Client: The target is a CRM domain-containing protein from the Terrabacteria group.

Target sequence: MLTTKQKCELRSLAQTIKPVFQIGKEGITENMARDILAYLNKNELMKISILQNCSLTKEEATSELEALDITVVQKIGRQLVCYKQSDNAKKPIIFEK

Starting nanobody, numbered sequentially along the chain: QVQLVESGGGVVQPGRSLRLSCAASGFASGLFAMGWYRQAPGKQRELVASIKLVTGDTNYADSVKGRFTISRDNSKNTMYLQMNSLKPEDTAVYYCALGKSFGDGDAAYWGQGTQVTVSS

Computed backbone of the complex, before any changes:
Amino acid sequence: MLTTKQKCELRSLAQTIKPVFQIGKEGITENMARDILAYLNKNELMKISILQNCSLTKEEATSELEALDITVVQKIGRQLVCYKQSDNAKKPIIFEK
Amino acid sequence: QVQLVESGGGVVQPGRSLRLSCAASGFASGLFAMGWYRQAPGKQRELVASIKLVTGDTNYADSVKGRFTISRDNSKNTMYLQMNSLKPEDTAVYYCALGKSFGDGDAAYWGQGTQVTVSS
Repeated sequence: MLTTKQKCELRSLAQTIKPVFQIGKEGITENMARDILAYLNKNELMKISILQNCSLTKEEATSELEALDITVVQKIGRQLVCYKQSDNAKKPIIFEK
Repeated sequence: QVQLVESGGGVVQPGRSLRLSCAASGFASGLFAMGWYRQAPGKQRELVASIKLVTGDTNYADSVKGRFTISRDNSKNTMYLQMNSLKPEDTAVYYCALGKSFGDGDAAYWGQGTQVTVSS
């Protein structure tokens, strides 16, 4: 479980990244979920945006991502900052103590 | 929305096998677990087997481990339950279910159920 300090570190790292997935009117499909997990396996941290034509609220999208063992550390407008620790990350995120 | 249709139930003698099928149709966001529940007369519905659609991870109730196998054919959007070495205790209505996760909650969608009866 992430501490409050670790969530703050993730939010700071996320300030400069751009969304890599867009949730549309079909929501989070099985194929998108597979692609999301593959991305996080390599990168650990991402942004995902909820398009205007999507009926999911941020809370609903968060619940669906959490069912995949993904942590949503920040909700900004229609964007979600997502984290999943991975032993296979290219550049693992290292938290300060 | 999502529709789930079970098939393959029936009456069999102890020690025999049955294979249940669940055909899924329709669309819903974020539902990445499928499973089989069963309910015997006078008992609460229980999760028998589940499969995570994205990872393929499976889980089984202790009472069926080694005898039942859950699987999924992604190309047909169909889930199966192979039930071997059936016992009278396995007699129940079996329900196909689809949800986000079965670890701590109920399914979002249920089939209508298929009866399995194991008796001499």

All structures and binding effects discussed here come from computed models of the complex and their scoring, not from measurement.

What do F32I and L53R do in the binder?

Consultant: F32 in CDR1 rests against target I28, T29, E30, A33 and L68, while L53 in CDR2 grazes E30 and R34. The mutant scores far below the start, which remains the working design. No reliable pose emerges, possibly because isoleucine cannot cover the ring's patch.

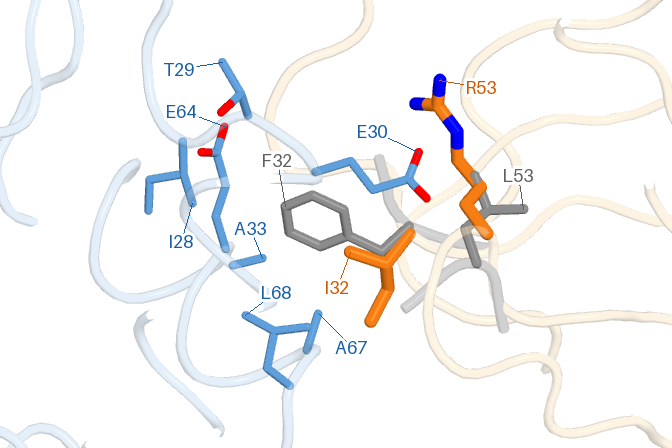
F32I and L53R overlaid on the earlier pose near target I28, E30 and L68, with old side chains gray, new ones orange and target residues blue. The close-ups each come from a single predicted structure, whose polar contacts are dashed; the text follows the consensus of the predictions, so the two can differ.

Client: What about S29N with K100H?

Consultant: S29 touches target G27 and L56 and hydrogen-bonds to E64 and the I28 backbone; K100 bonds to target S63. The predicted loss is large, with no dependable placement. Either replacement may spoil the hydrogen-bond geometry.

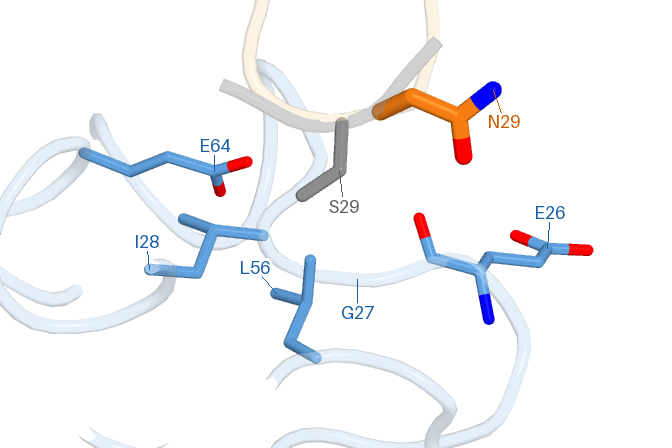
S29N beside target G27, I28 and E64.

Client: And L98K with S101N?

Consultant: Neither CDR3 residue has a steady target contact. This mutant scores above the start and becomes the working design. N101 brushes target A67, L53 settles against target E30, and F32 leaves T29. K98 makes no lasting contact, so asparagine's extra reach may be what helps, though neither mutation is isolated.

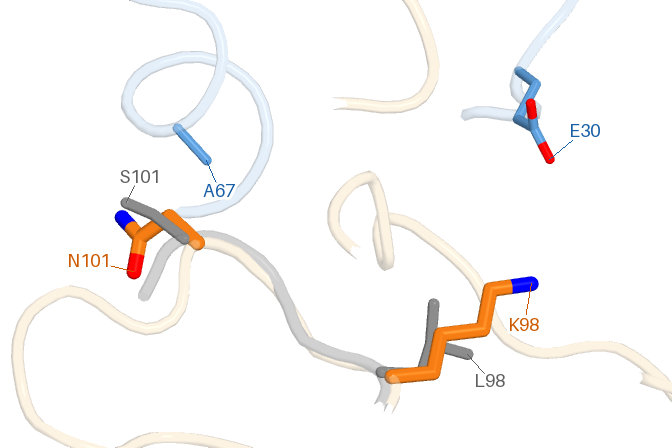
S101N and L98K with target E30 and A67.

Client: How do L31D, L53I and G103R fare?

Consultant: Only L53 consistently meets the target, at E30. The combination is inferior by the score. I53 only skims E30, and although F32 regains target T29, the S29 contact with target L56 and the K100 bond to S63 disappear. The new charges or branching may shift the loops.

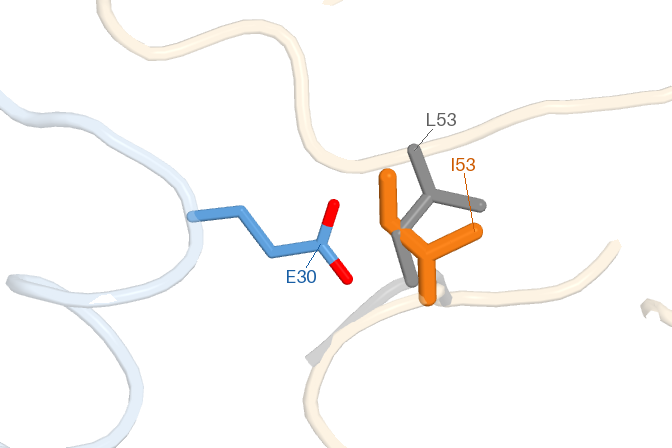
L53I next to target E30.

Client: What happens with F32H, V54P and T55Q?

Consultant: On the target, F32 covers I28, E30, A33 and L68, V54 meets A33 and R34, and T55 grazes L37. The set is predicted to be strongly deleterious and gives no trustworthy pose. Histidine's polarity or proline's backbone constraint could disrupt nonpolar packing.

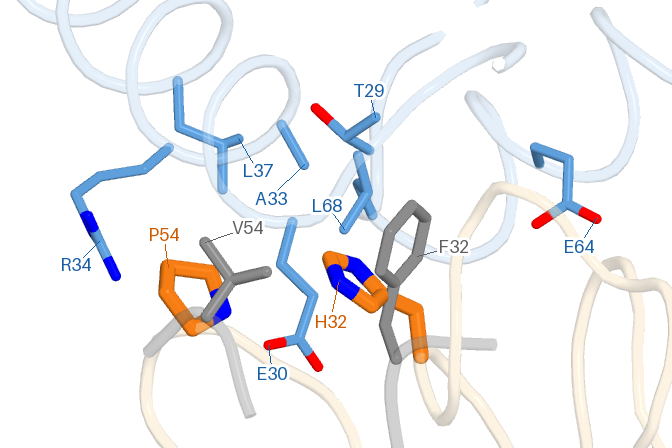
F32H and V54P near target A33, R34 and L68.

Client: And F32L with L53D?

Consultant: F32 occupies that same patch, and L53 lies against target E30. The mutant scores far below the working design, with its placement unresolved. Leucine offers less surface than phenylalanine, and aspartate may repel E30.

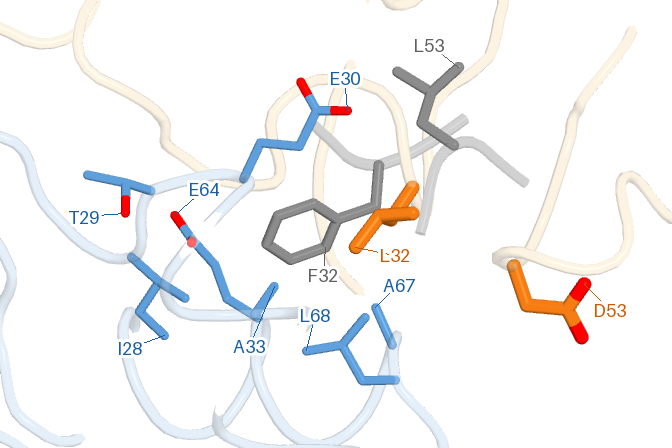
F32L and L53D near target I28, E30 and L68.

Client: What of F27L with T55Q?

Consultant: F27 leans on target E26 and T29, while T55 just reaches L37. This is a predicted gain, and both mutations enter the working design. L27 has no steady contact, but Q55 packs against target L37, and F32 trades E30 for E64. Glutamine's longer side chain plausibly closes a gap.

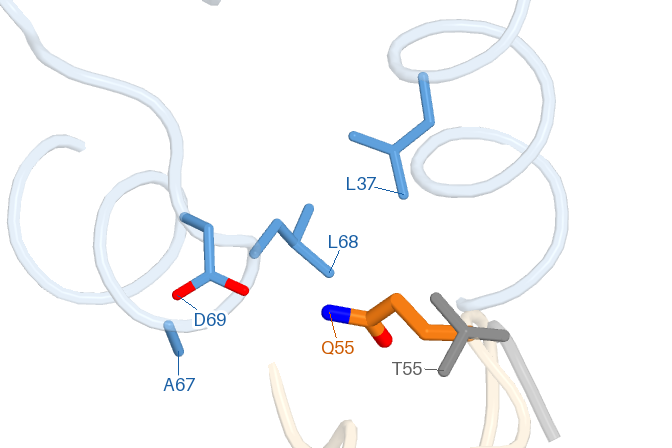
T55Q beside target L37, A67, L68 and D69.

Client: How about V54Y and N101E?

Consultant: V54 sits against target A33, R34 and L68, and N101 brushes A67. The pair is predicted to destabilize the complex greatly. Y54 hydrogen-bonds to target E30 and touches A33 and L37, while E101 loses A67. Binder Q55 and K98 also gain polar contacts, so the contacts alone explain the loss poorly.

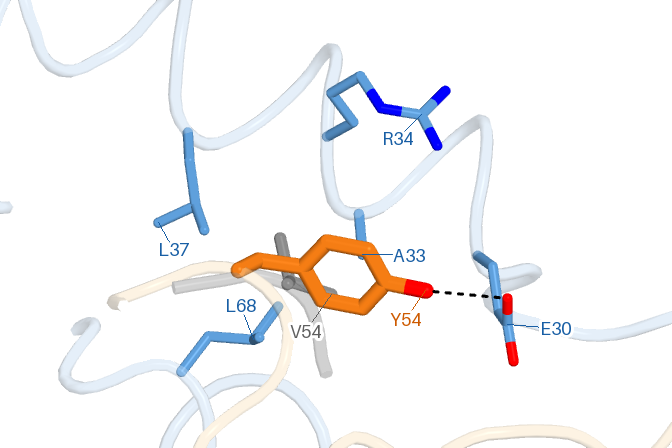
V54Y among target E30, A33, R34 and L37.

Client: And S29D with F32L?

Consultant: S29 bonds to target I28 and E64, and F32 now contacts I28, A33, E64 and L68. The result is far inferior by the score, without a credible pose. Besides the ring's removal, placing a negative charge beside E64 is probably costly.

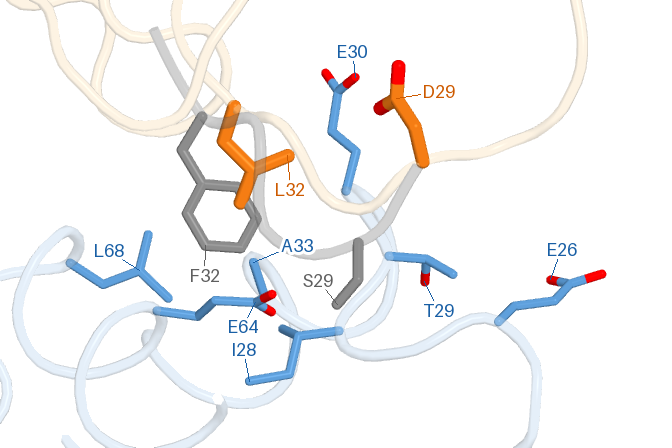
F32L and S29D near target I28, A33 and E64.

Client: What do F32A and K100H do?

Consultant: F32 has those same partners; K100 bonds to target S63 and lies along S63, E64 and A67. A large predicted loss follows, and the binder finds no clear position. Alanine likely leaves a cavity, while histidine lacks lysine's reach.

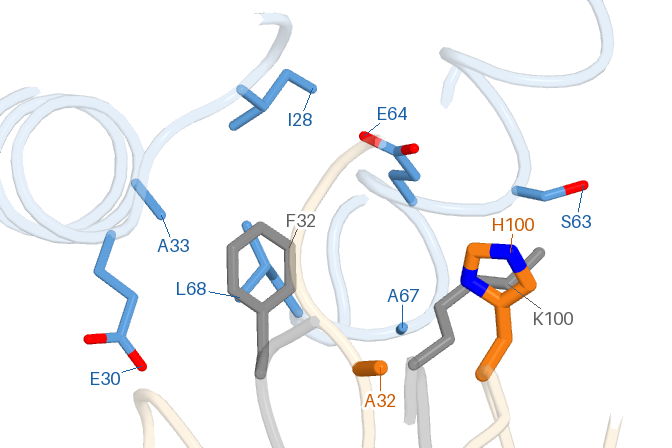
F32A and K100H near target I28, S63 and E64.

Client: Suppose S29K, F32L and K100T are combined?

Consultant: All three original residues contact target E64, with S29 and F32 also holding I28. The mutant scores below the working design. K29 instead touches target E26 and bonds to S55, L32 meets E30, and T100 keeps only E64. These contacts apparently cannot replace the original ones.

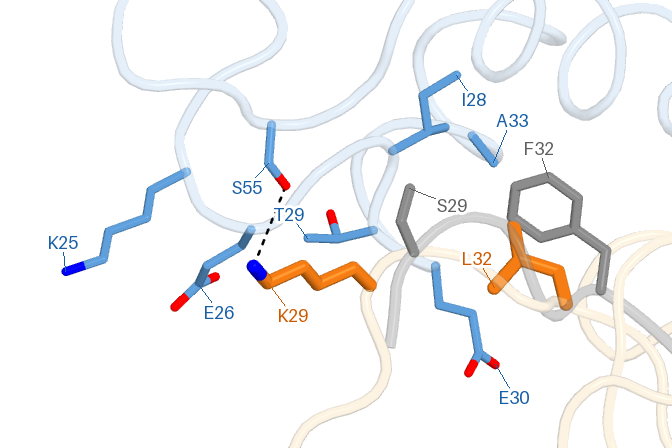
F32L and S29K with target E26, E30 and S55.

Client: And G30R with F32L?

Consultant: Binder G30 forms a backbone-to-backbone hydrogen bond with target I28, beside the F32 patch. These mutations are predicted to be highly deleterious. R30 bonds to target E26, I28 and E64, but L32 moves to S63 and binder S29 loses its hydrogen bonds, suggesting that CDR1 is displaced.

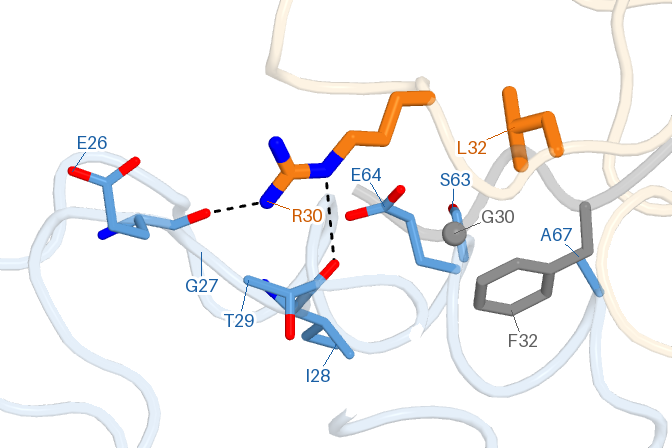
F32L and G30R near target E26, I28 and S63, with the old binder overlaid on the new pose.

Client: What about K52H and K100N?

Consultant: K52 in CDR2 forms a salt bridge with target D69, and K100 bonds to S63. The pair is predicted to destabilize the complex. H52 merely grazes target A67 and L68, and N100 grazes A67. Long, positive side chains probably suit this acidic area better.

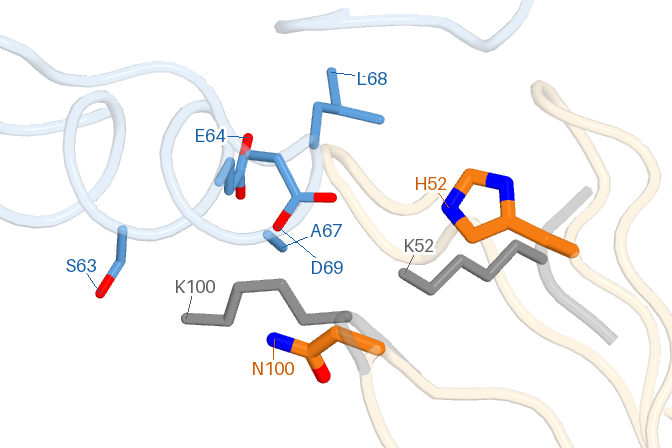
K100N and K52H near target S63, E64 and D69.

Client: How do L53I, Q55T and D104Y compare?

Consultant: L53 contacts target E30, Q55 contacts L37, and D104 has no steady partner. They score far below the working design. I53 keeps E30 and Y104 stays unengaged, but T55 scarcely reaches L37, and binder F32 and K100 lose packing against E64. A new salt bridge from K98 to target E30 apparently cannot compensate.

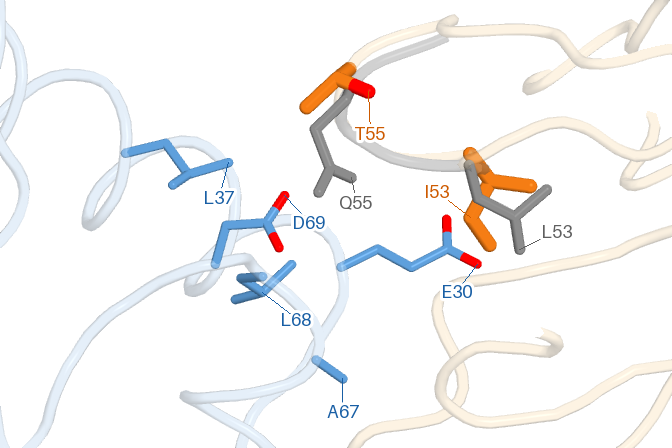
Q55T and L53I with target E30 and L37.

Client: And L27F, K98L and A107P?

Consultant: None of these binder residues steadily touches the target. The mutant is superior by the score and becomes the working design. F27 meets target E26 and the G30 backbone bonds to E64, although V54 leaves L68 and K100 loses packing against S63. L98 and P107 make no steady contact. The restored ring or a stiffer CDR3 could contribute.

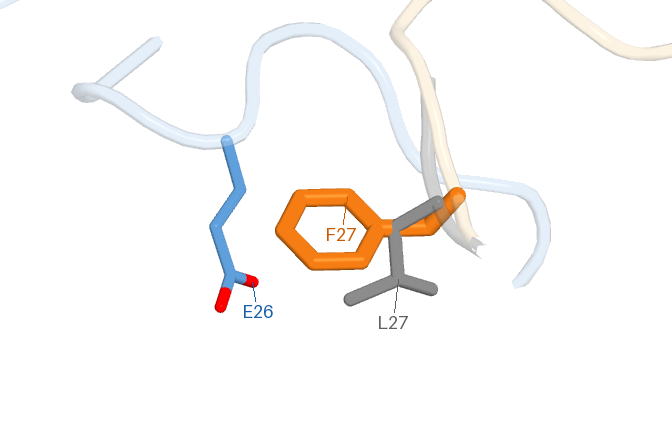
L27F beside target E26.

Client: What happens with G30S, Q55T and N101S?

Consultant: The G30 backbone bonds to target I28 and E64, Q55 contacts L37, and N101 rests on A67. The predicted loss is large, with no convincing pose. Serine may crowd the glycine site, while the shorter side chains may fall short of their partners.

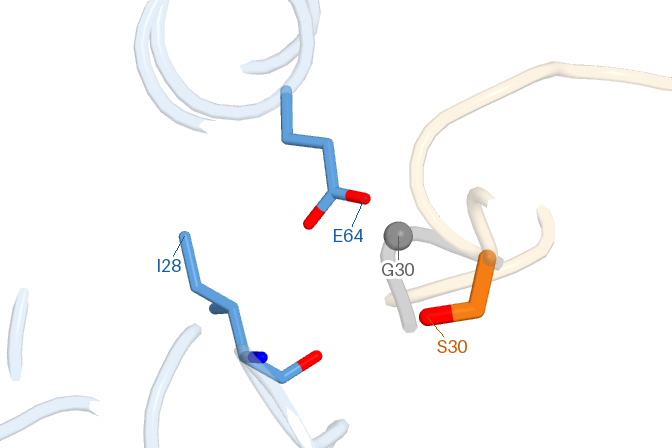
G30S near target I28 and E64.

Client: And G30L with F32Y?

Consultant: G30 makes those backbone bonds, and F32 sits among target I28, A33, E64 and L68. This mutant is far inferior by the score and cannot be placed reliably. The site may lack room for leucine or for tyrosine's hydroxyl.

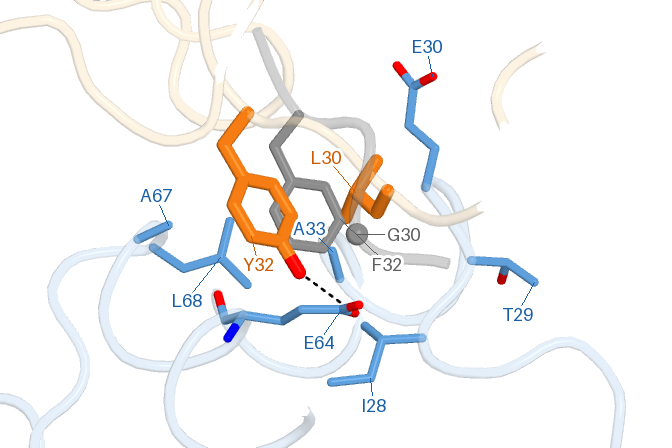
F32Y and G30L near target I28, A33 and L68.

Client: How about Q55V and N101W?

Consultant: Q55 and N101 lie against target L37 and A67, respectively. The mutations are predicted to destabilize the complex substantially. Both replacements only skim those partners, and binder G30 loses its bond to E64. Shape seems to matter more here than added hydrophobicity.

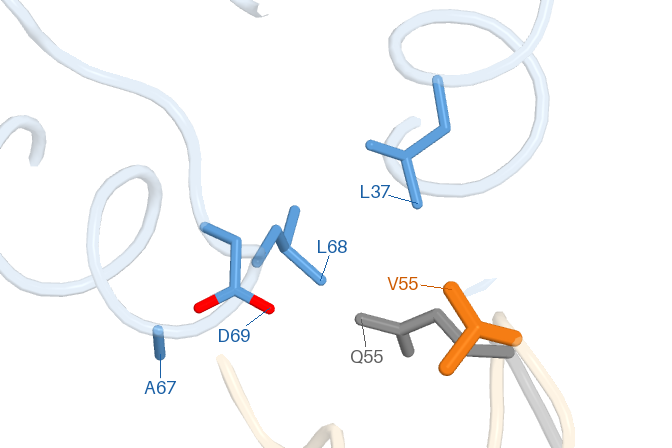
Q55V beside target L37 and A67.

Client: What do K52Y, K100R and N101M do?

Consultant: K52 pairs with target D69, K100 contacts S63 and E64, and N101 meets A67. The mutant scores far below the working design. R100 gains a salt bridge to E64 and M101 keeps A67, but Y52 loses D69, and binder G30 and F32 lose E64. Arginine may compete with CDR1 for that glutamate, compounding the lost lysine bridge.

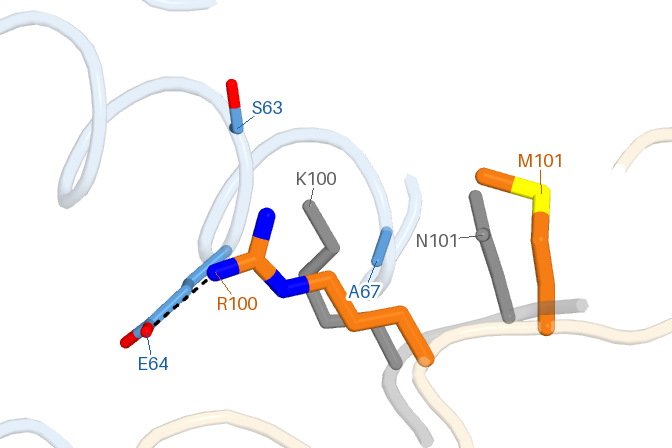
K100R and N101M with target S63, E64 and A67.

Client: Which design is best overall?

Consultant: The working design that takes in L27F, K98L and A107P. It scores far above the start and has a confidently predicted interface. Its net mutations are T55Q, S101N and A107P.

Final sequence: QVQLVESGGGVVQPGRSLRLSCAASGFASGLFAMGWYRQAPGKQRELVASIKLVQGDTNYADSVKGRFTISRDNSKNTMYLQMNSLKPEDTAVYYCALGKNFGDGDPAYWGQGTQVTVSS

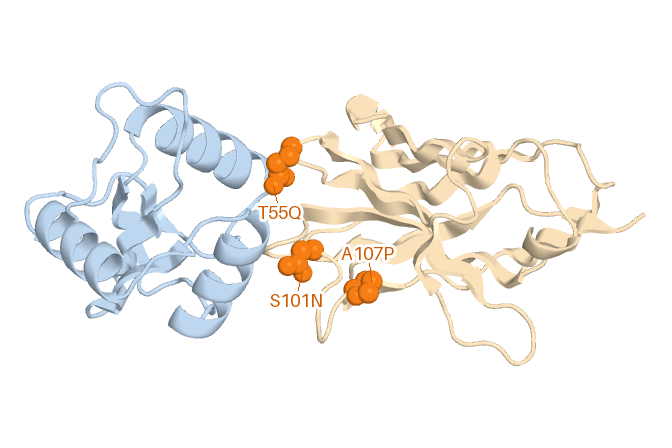
The final complex, with the target pale blue, the binder pale orange and side chains differing from the start as orange spheres.

Client: What does this target want from a binder?

Consultant: The predictions favor a close-fitting CDR1: small S29 and G30 hydrogen-bonding to target I28 and E64, F32 against I28, A33, E64 and L68, and F27 on E26. In CDR2, they favor compact, nonpolar V54 against target A33, R34 and L37, with Q55 long enough to reach L37. Positive side chains complement the acidic surface: binder K52 pairs with target D69, framework R72 pairs with E30, and K100 lies along E64 while bonding to S63. Modestly sized N101 covers target A67.

They disfavor replacing binder F32, enlarging positions 29, 30 or 54, shortening Q55, removing the contacting lysines, or putting acidic residues beside target E30 and E64. Because every mutant combines mutations, these preferences for individual positions remain inferences.